Engineer: What surface does this minibinder cover on its target, the biotin carboxyl carrier protein of acetyl-CoA carboxylase from Hyphomicrobiales?

Target: MTTKKVDTTKHTGISTEIIRDLAEILNDTNLTNIELEQGGLRICVSRQHVPALPEHTIHVPVSPPTIATPSSSVTAAPKKEEKSENAVTSPMVGTAYLAPAPGAQSFVQVGQTVSEGQTLLIIEAMKTMNHIASPRSGVVTAVFVKDGQPVEFGEPLVVVE

Starting binder: SRMKRIIRKIEKFAQEIKEQYYNPPYLYMIALENMIEIAEDFMNGEISKKEAIQMLKNNREVLKIMAQYAGPEIAKRTIKLLDELMEIIENN

Analyst: Two binder helices cover Tyr97, the loop around Pro100, and the stretch from Ile122 to His131, which includes charged Glu124 and Lys127. Residues numbered 97 or higher here are the target's; lower numbers are the binder's. All structures and effects on binding are computed predictions, not laboratory measurements.

Engineer: What does the first step, Y22P/N34Y/Y69F, do?

Analyst: Tyr22 has no steady contact, Asn34 hydrogen-bonds to Lys127's backbone, and Tyr69 rests on Pro100, Ser106 and Phe107. The modelled interface improves, making this the running best. Tyr34 hydrogen-bonds to Glu124 and spans Lys127 through Met129, while Phe69 adds Gln105. The longer reach at 34 probably helps, though no edit is isolated.

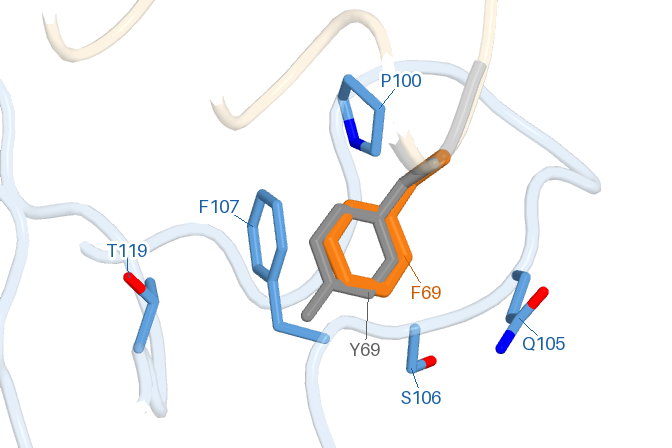
Y69F is shown with the old side chain gray, the new orange, and target residues including Pro100 and Phe107 blue. Throughout, dashed lines are the polar contacts of just the one model drawn; the text goes by what most predictions agree on, which may be fewer bonds.

Engineer: And K18R/Q20A/N58M?

Analyst: Only Asn58 engages the target, hydrogen-bonding to Met129's backbone. This scores above the running best and replaces it. Met58 lies against Thr128, and Val62 gains Asn130. Packing may repay the lost bond, but Arg18 and Ala20 could also help by stabilizing their helix.

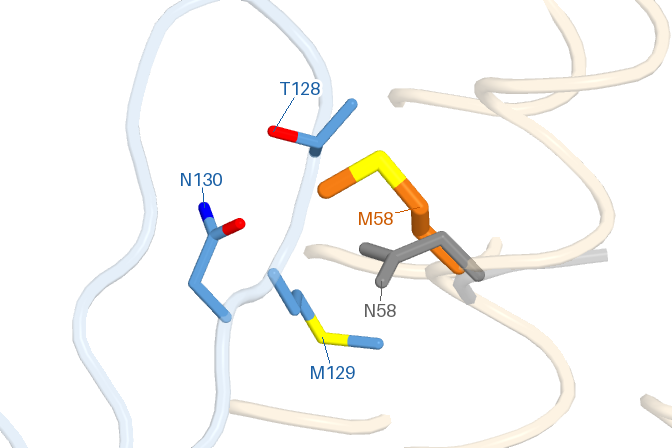
N58M is shown beside target Thr128, Met129 and Asn130.

Engineer: What about P25K/I30V/I65K?

Analyst: Pro25 touches Ala101, Ile30 meets Tyr97 and Glu124, and Ile65 meets Thr119 and His131. The design scores far below the running best and is dropped. It cannot be placed reliably on the target, so lost nonpolar packing is only a guess.

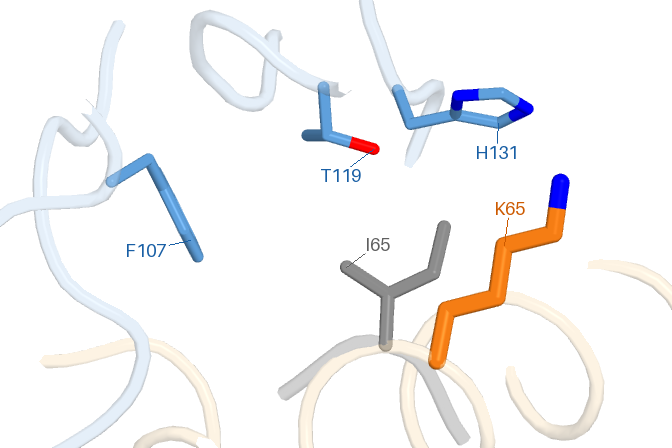
I65K is shown beside target Phe107, Thr119 and His131.

Engineer: How does N23H/E37I/I65L fare?

Analyst: Asn23 touches Pro102, Glu37 touches Lys127, and Ile65 spans Thr119 and His131. The modelled interface deteriorates sharply, so the running best stands. Ile37 still meets Lys127, but His23 leaves Pro102 and Leu65 loses His131. Thinner packing and the loss of an acid beside lysine may both contribute.

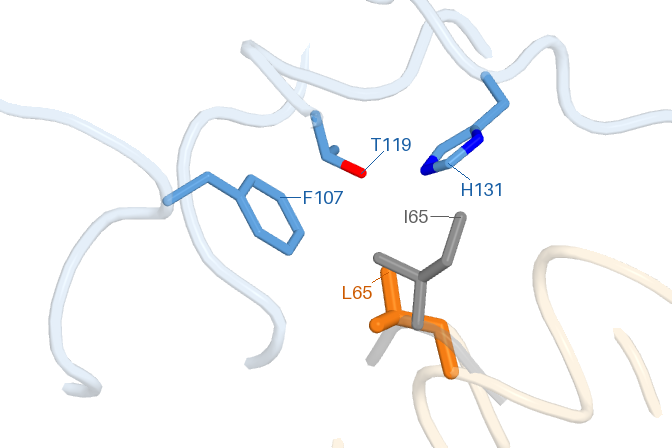
I65L appears with target Phe107, Thr119 and His131.

Engineer: And Y26K/E37D?

Analyst: Tyr26 lies against Tyr97 and Pro100 through Pro102, hydrogen-bonding to Asp147 and Ala99's backbone; Glu37 meets Lys127. The modelled interaction gets weaker, and neither edit stays. Asp37 retains Lys127, but Lys26 touches only Tyr97. A flexible chain apparently cannot replace a ring and hydroxyl, even with an acid nearby.

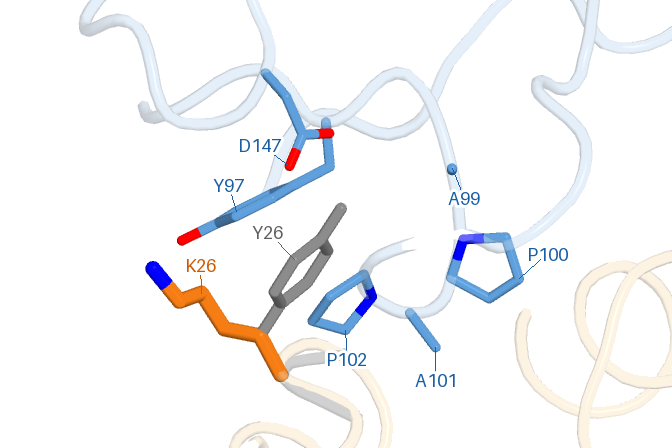
Y26K appears with target Tyr97, Ala99, Pro100 and Asp147.

Engineer: What happens with Y26D/E37A/M58A?

Analyst: Tyr26 holds that same loop, Glu37 meets Lys127, and Met58 meets Thr128. This scores below the running best and is set aside. Asp26 keeps just Tyr97 and Pro102, Ala37 retains Lys127, and Ala58 only grazes Met129. The shorter side chains probably give up too much packing, along with tyrosine's hydrogen bonds.

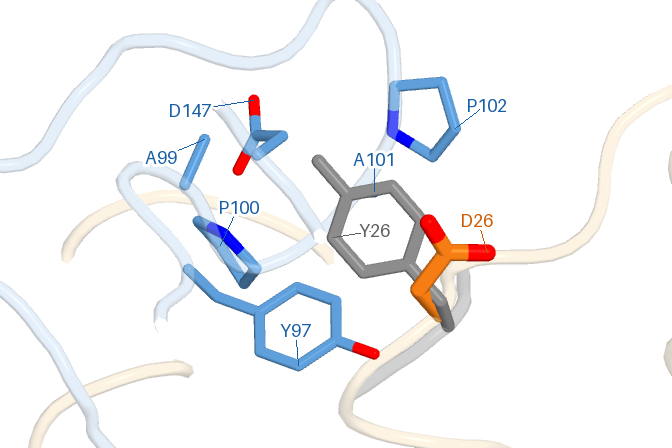
Y26D is drawn with target Tyr97, Pro102 and Asp147.

Engineer: And the step L27W/Y34D/V62I?

Analyst: Leu27 sits against Tyr97, Pro100 and Ile122, Tyr34 bonds to Glu124, and Val62 meets Ile122, Met129 and Asn130. It scores far below the running best and is discarded. No dependable binding arrangement emerges. Tryptophan might crowd its site and aspartate might repel Glu124, but both ideas are conjecture.

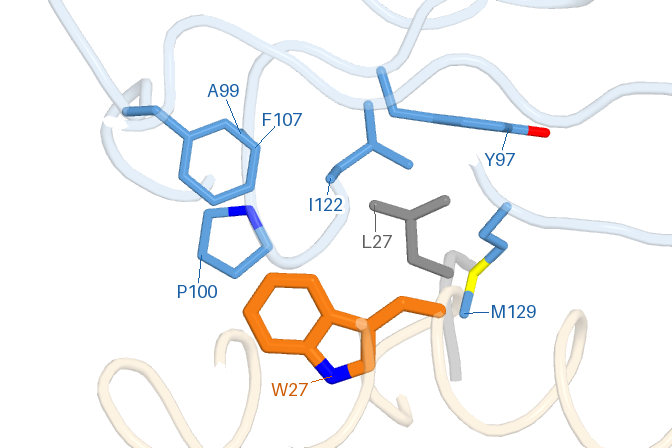
L27W is drawn with target Tyr97, Pro100 and Ile122.

Engineer: What about I30H/Y34E/M55Q?

Analyst: Ile30 touches Tyr97 and Glu124, Tyr34 bonds to Glu124, and Met55 covers Lys127 and Thr128. The modelled interaction gets much weaker, and nothing carries forward. His30 hydrogen-bonds to Tyr97 and Glu124, but Glu34 puts negative charge beside Glu124, and Gln55 disengages. Repulsion and lost packing plausibly outweigh the new bonds.

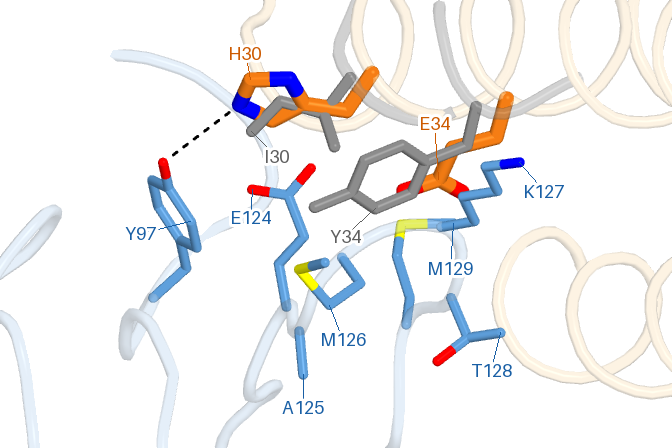
Y34E/I30H is shown with target Tyr97, Glu124 and Lys127.

Engineer: How does N23R/Y28F/A31V fare?

Analyst: Asn23 meets Pro102, Tyr28 brushes Pro100, and Ala31 meets Met129. The modelled interface deteriorates, leaving the running best in place. The replacements keep those contacts, but Tyr26 loses its Asp147 bond and Ile30 trades Tyr97 for Met129. Branched valine may be nudging its neighbors.

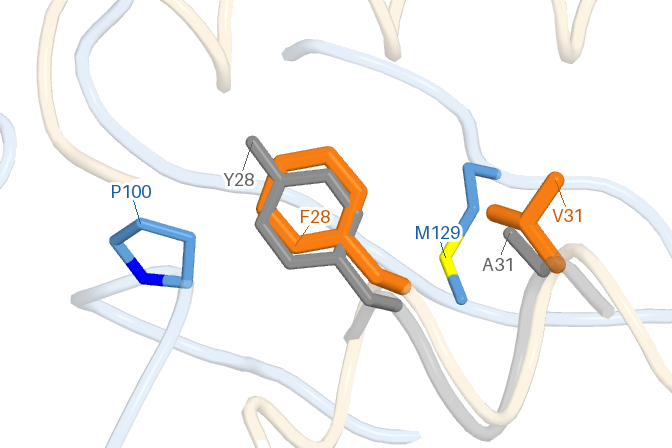
A31V/Y28F is shown with target Pro100 and Met129.

Engineer: And Y26Q/L27I/A70F?

Analyst: Tyr26 bonds to Ala99 and Asp147, Leu27 meets Tyr97, Pro100 and Ile122, and Ala70 skims Pro100 and Ala104. This scores far below the running best and is dropped. Ile27 adds Phe107 and Met129, while Phe70 finds no steady partner. Gln26 makes a backbone bond to Pro100 but loses Tyr97 and tyrosine's hydrogen bonds, which the gains seemingly cannot offset.

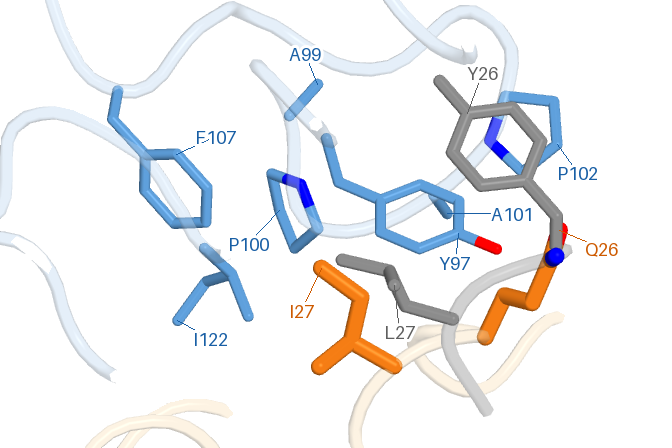
L27I/Y26Q appears with target Tyr97, Pro100, Phe107 and Ile122.

Engineer: What does L63M/F69A do?

Analyst: Leu63 touches Met129, and Phe69 covers Pro100 and Gln105 through Phe107. The modelled interface deteriorates greatly, so neither is kept. Met63 still meets Met129, but Ala69 reaches only Phe107, and Leu27 loses its backbone bond to Pro100. Removing the ring likely loosens the hold on this loop.

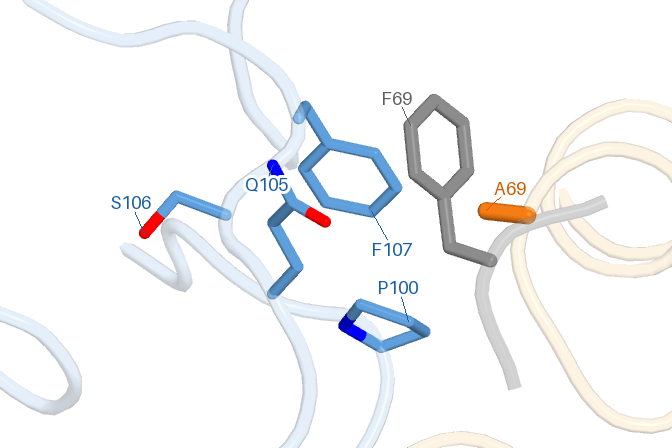
F69A appears with target Pro100, Gln105, Ser106 and Phe107.

Engineer: And P24A/Y26L/I30L?

Analyst: Pro24 grazes Pro102, Tyr26 bonds to Ala99 and Asp147, and both Tyr26 and Ile30 touch Tyr97. The modelled interaction gets far weaker, and the running best stands. Ala24 has no steady contact, Leu26 exchanges tyrosine's bonds for a backbone bond to Pro100, and Leu30 gains Met129. Neither new leucine reaches Tyr97, which probably adds to the cost.

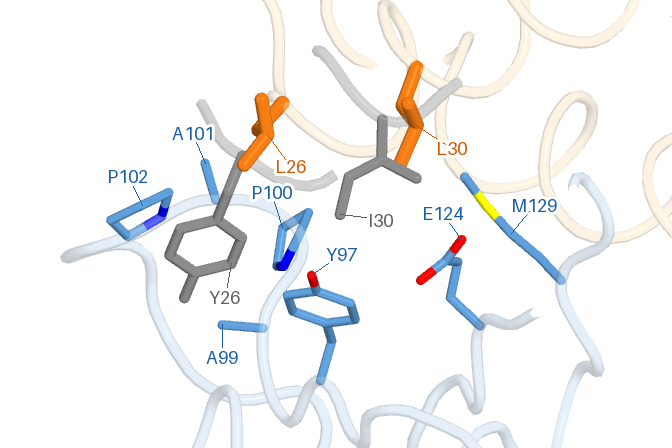
Y26L/I30L is drawn with target Tyr97, Pro100, Glu124 and Met129.

Engineer: What about the step M58K/G71H?

Analyst: Met58 rests on Thr128, while Gly71 has no steady partner. The modelled interaction gets stronger, giving a new running best. Lys58 keeps Thr128 and hydrogen-bonds to Asn130; His71 just brushes Ala101. Lysine's nonpolar stem and polar tip may suit this spot, though either edit could be responsible.

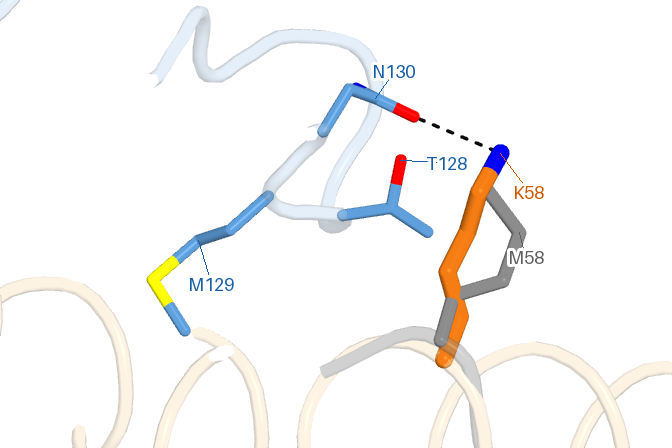
M58K is drawn with target Thr128, Met129 and Asn130.

Engineer: How does Y26L/E61R/L63Y fare?

Analyst: Tyr26 holds the Pro100 loop and Asp147, Glu61 skims His131, and Leu63 meets Met129. The design scores far below the running best and is discarded. Arg61 and Tyr63 keep their predecessors' contacts, but Leu26 retains only Tyr97, and Ala31, Asn59 and Met66 stop packing against Met129. The missing ring at 26 and added bulk at 63 are both plausible causes.

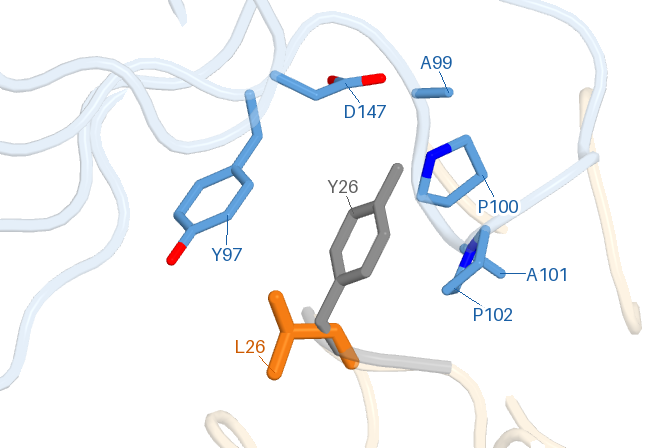
Y26L is shown with target Tyr97, Ala99, Pro100 and Asp147.

Engineer: And N23E/A31G/K58M?

Analyst: Asn23 touches Pro102, Ala31 touches Met129, and Lys58 meets Thr128 and bonds to Asn130. This scores about level with the running best, which stays. Glu23 keeps Pro102, Gly31 scarcely reaches Met129, and Met58 keeps only Thr128. The Asn130 bond therefore seems dispensable, unless another edit compensates.

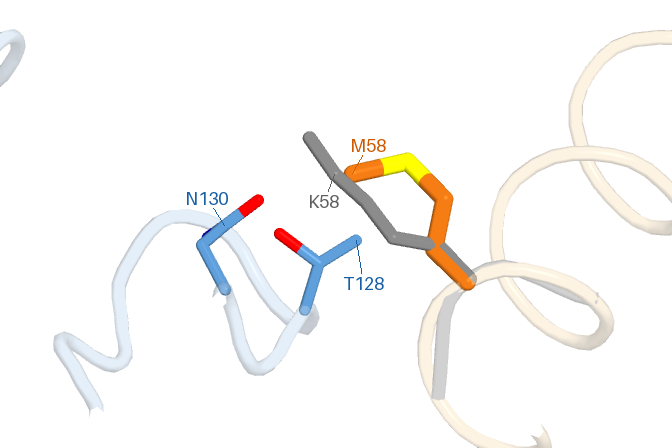
K58M is shown with target Thr128 and Asn130, the old binder laid onto the new pose.

Engineer: Which design is best overall?

Analyst: The one from the M58K/G71H step. It differs from the start by K18R/Q20A/Y22P/N34Y/N58K/Y69F/G71H and scores far above it, with a confidently predicted interface.

Its sequence: SRMKRIIRKIEKFAQEIREAYPNPPYLYMIALEYMIEIAEDFMNGEISKKEAIQMLKKNREVLKIMAQFAHPEIAKRTIKLLDELMEIIENN

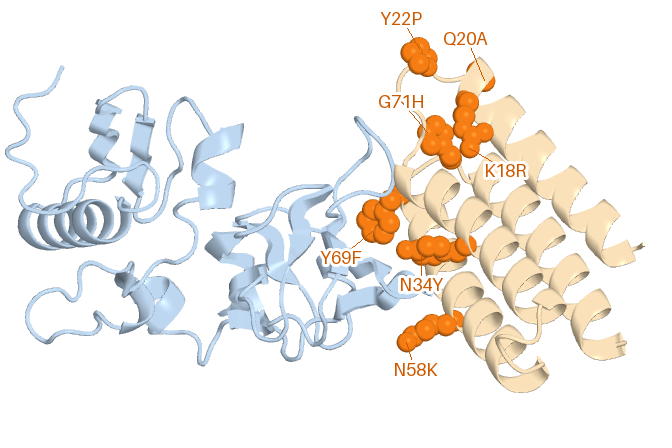
The whole final complex is shown with the target pale blue, the binder pale orange, and side chains that differ from the start as orange spheres.

Engineer: What does this target want from a binder?

Analyst: The predictions favor rings against the Pro100 loop: Tyr26, which also hydrogen-bonds to Ala99 and Asp147, and Phe69. They favor nonpolar Leu27 and Ile30 against Tyr97, and Tyr34 reaching Glu124. Around Met129, the best design uses a small residue at 31, Asn59 bonding to the target's backbone, and nonpolar Val62, Leu63 and Met66. Met55 and acidic Glu37 and Asp41 meet Lys127, Ile65 covers His131, and either lysine or methionine suits 58.

Because edits come in groups, individual blame is uncertain. Still, the predictions disfavor replacing Tyr26, shrinking Phe69, disturbing Leu27, Ile30 or Ile65, and putting an acid at 34 beside Glu124.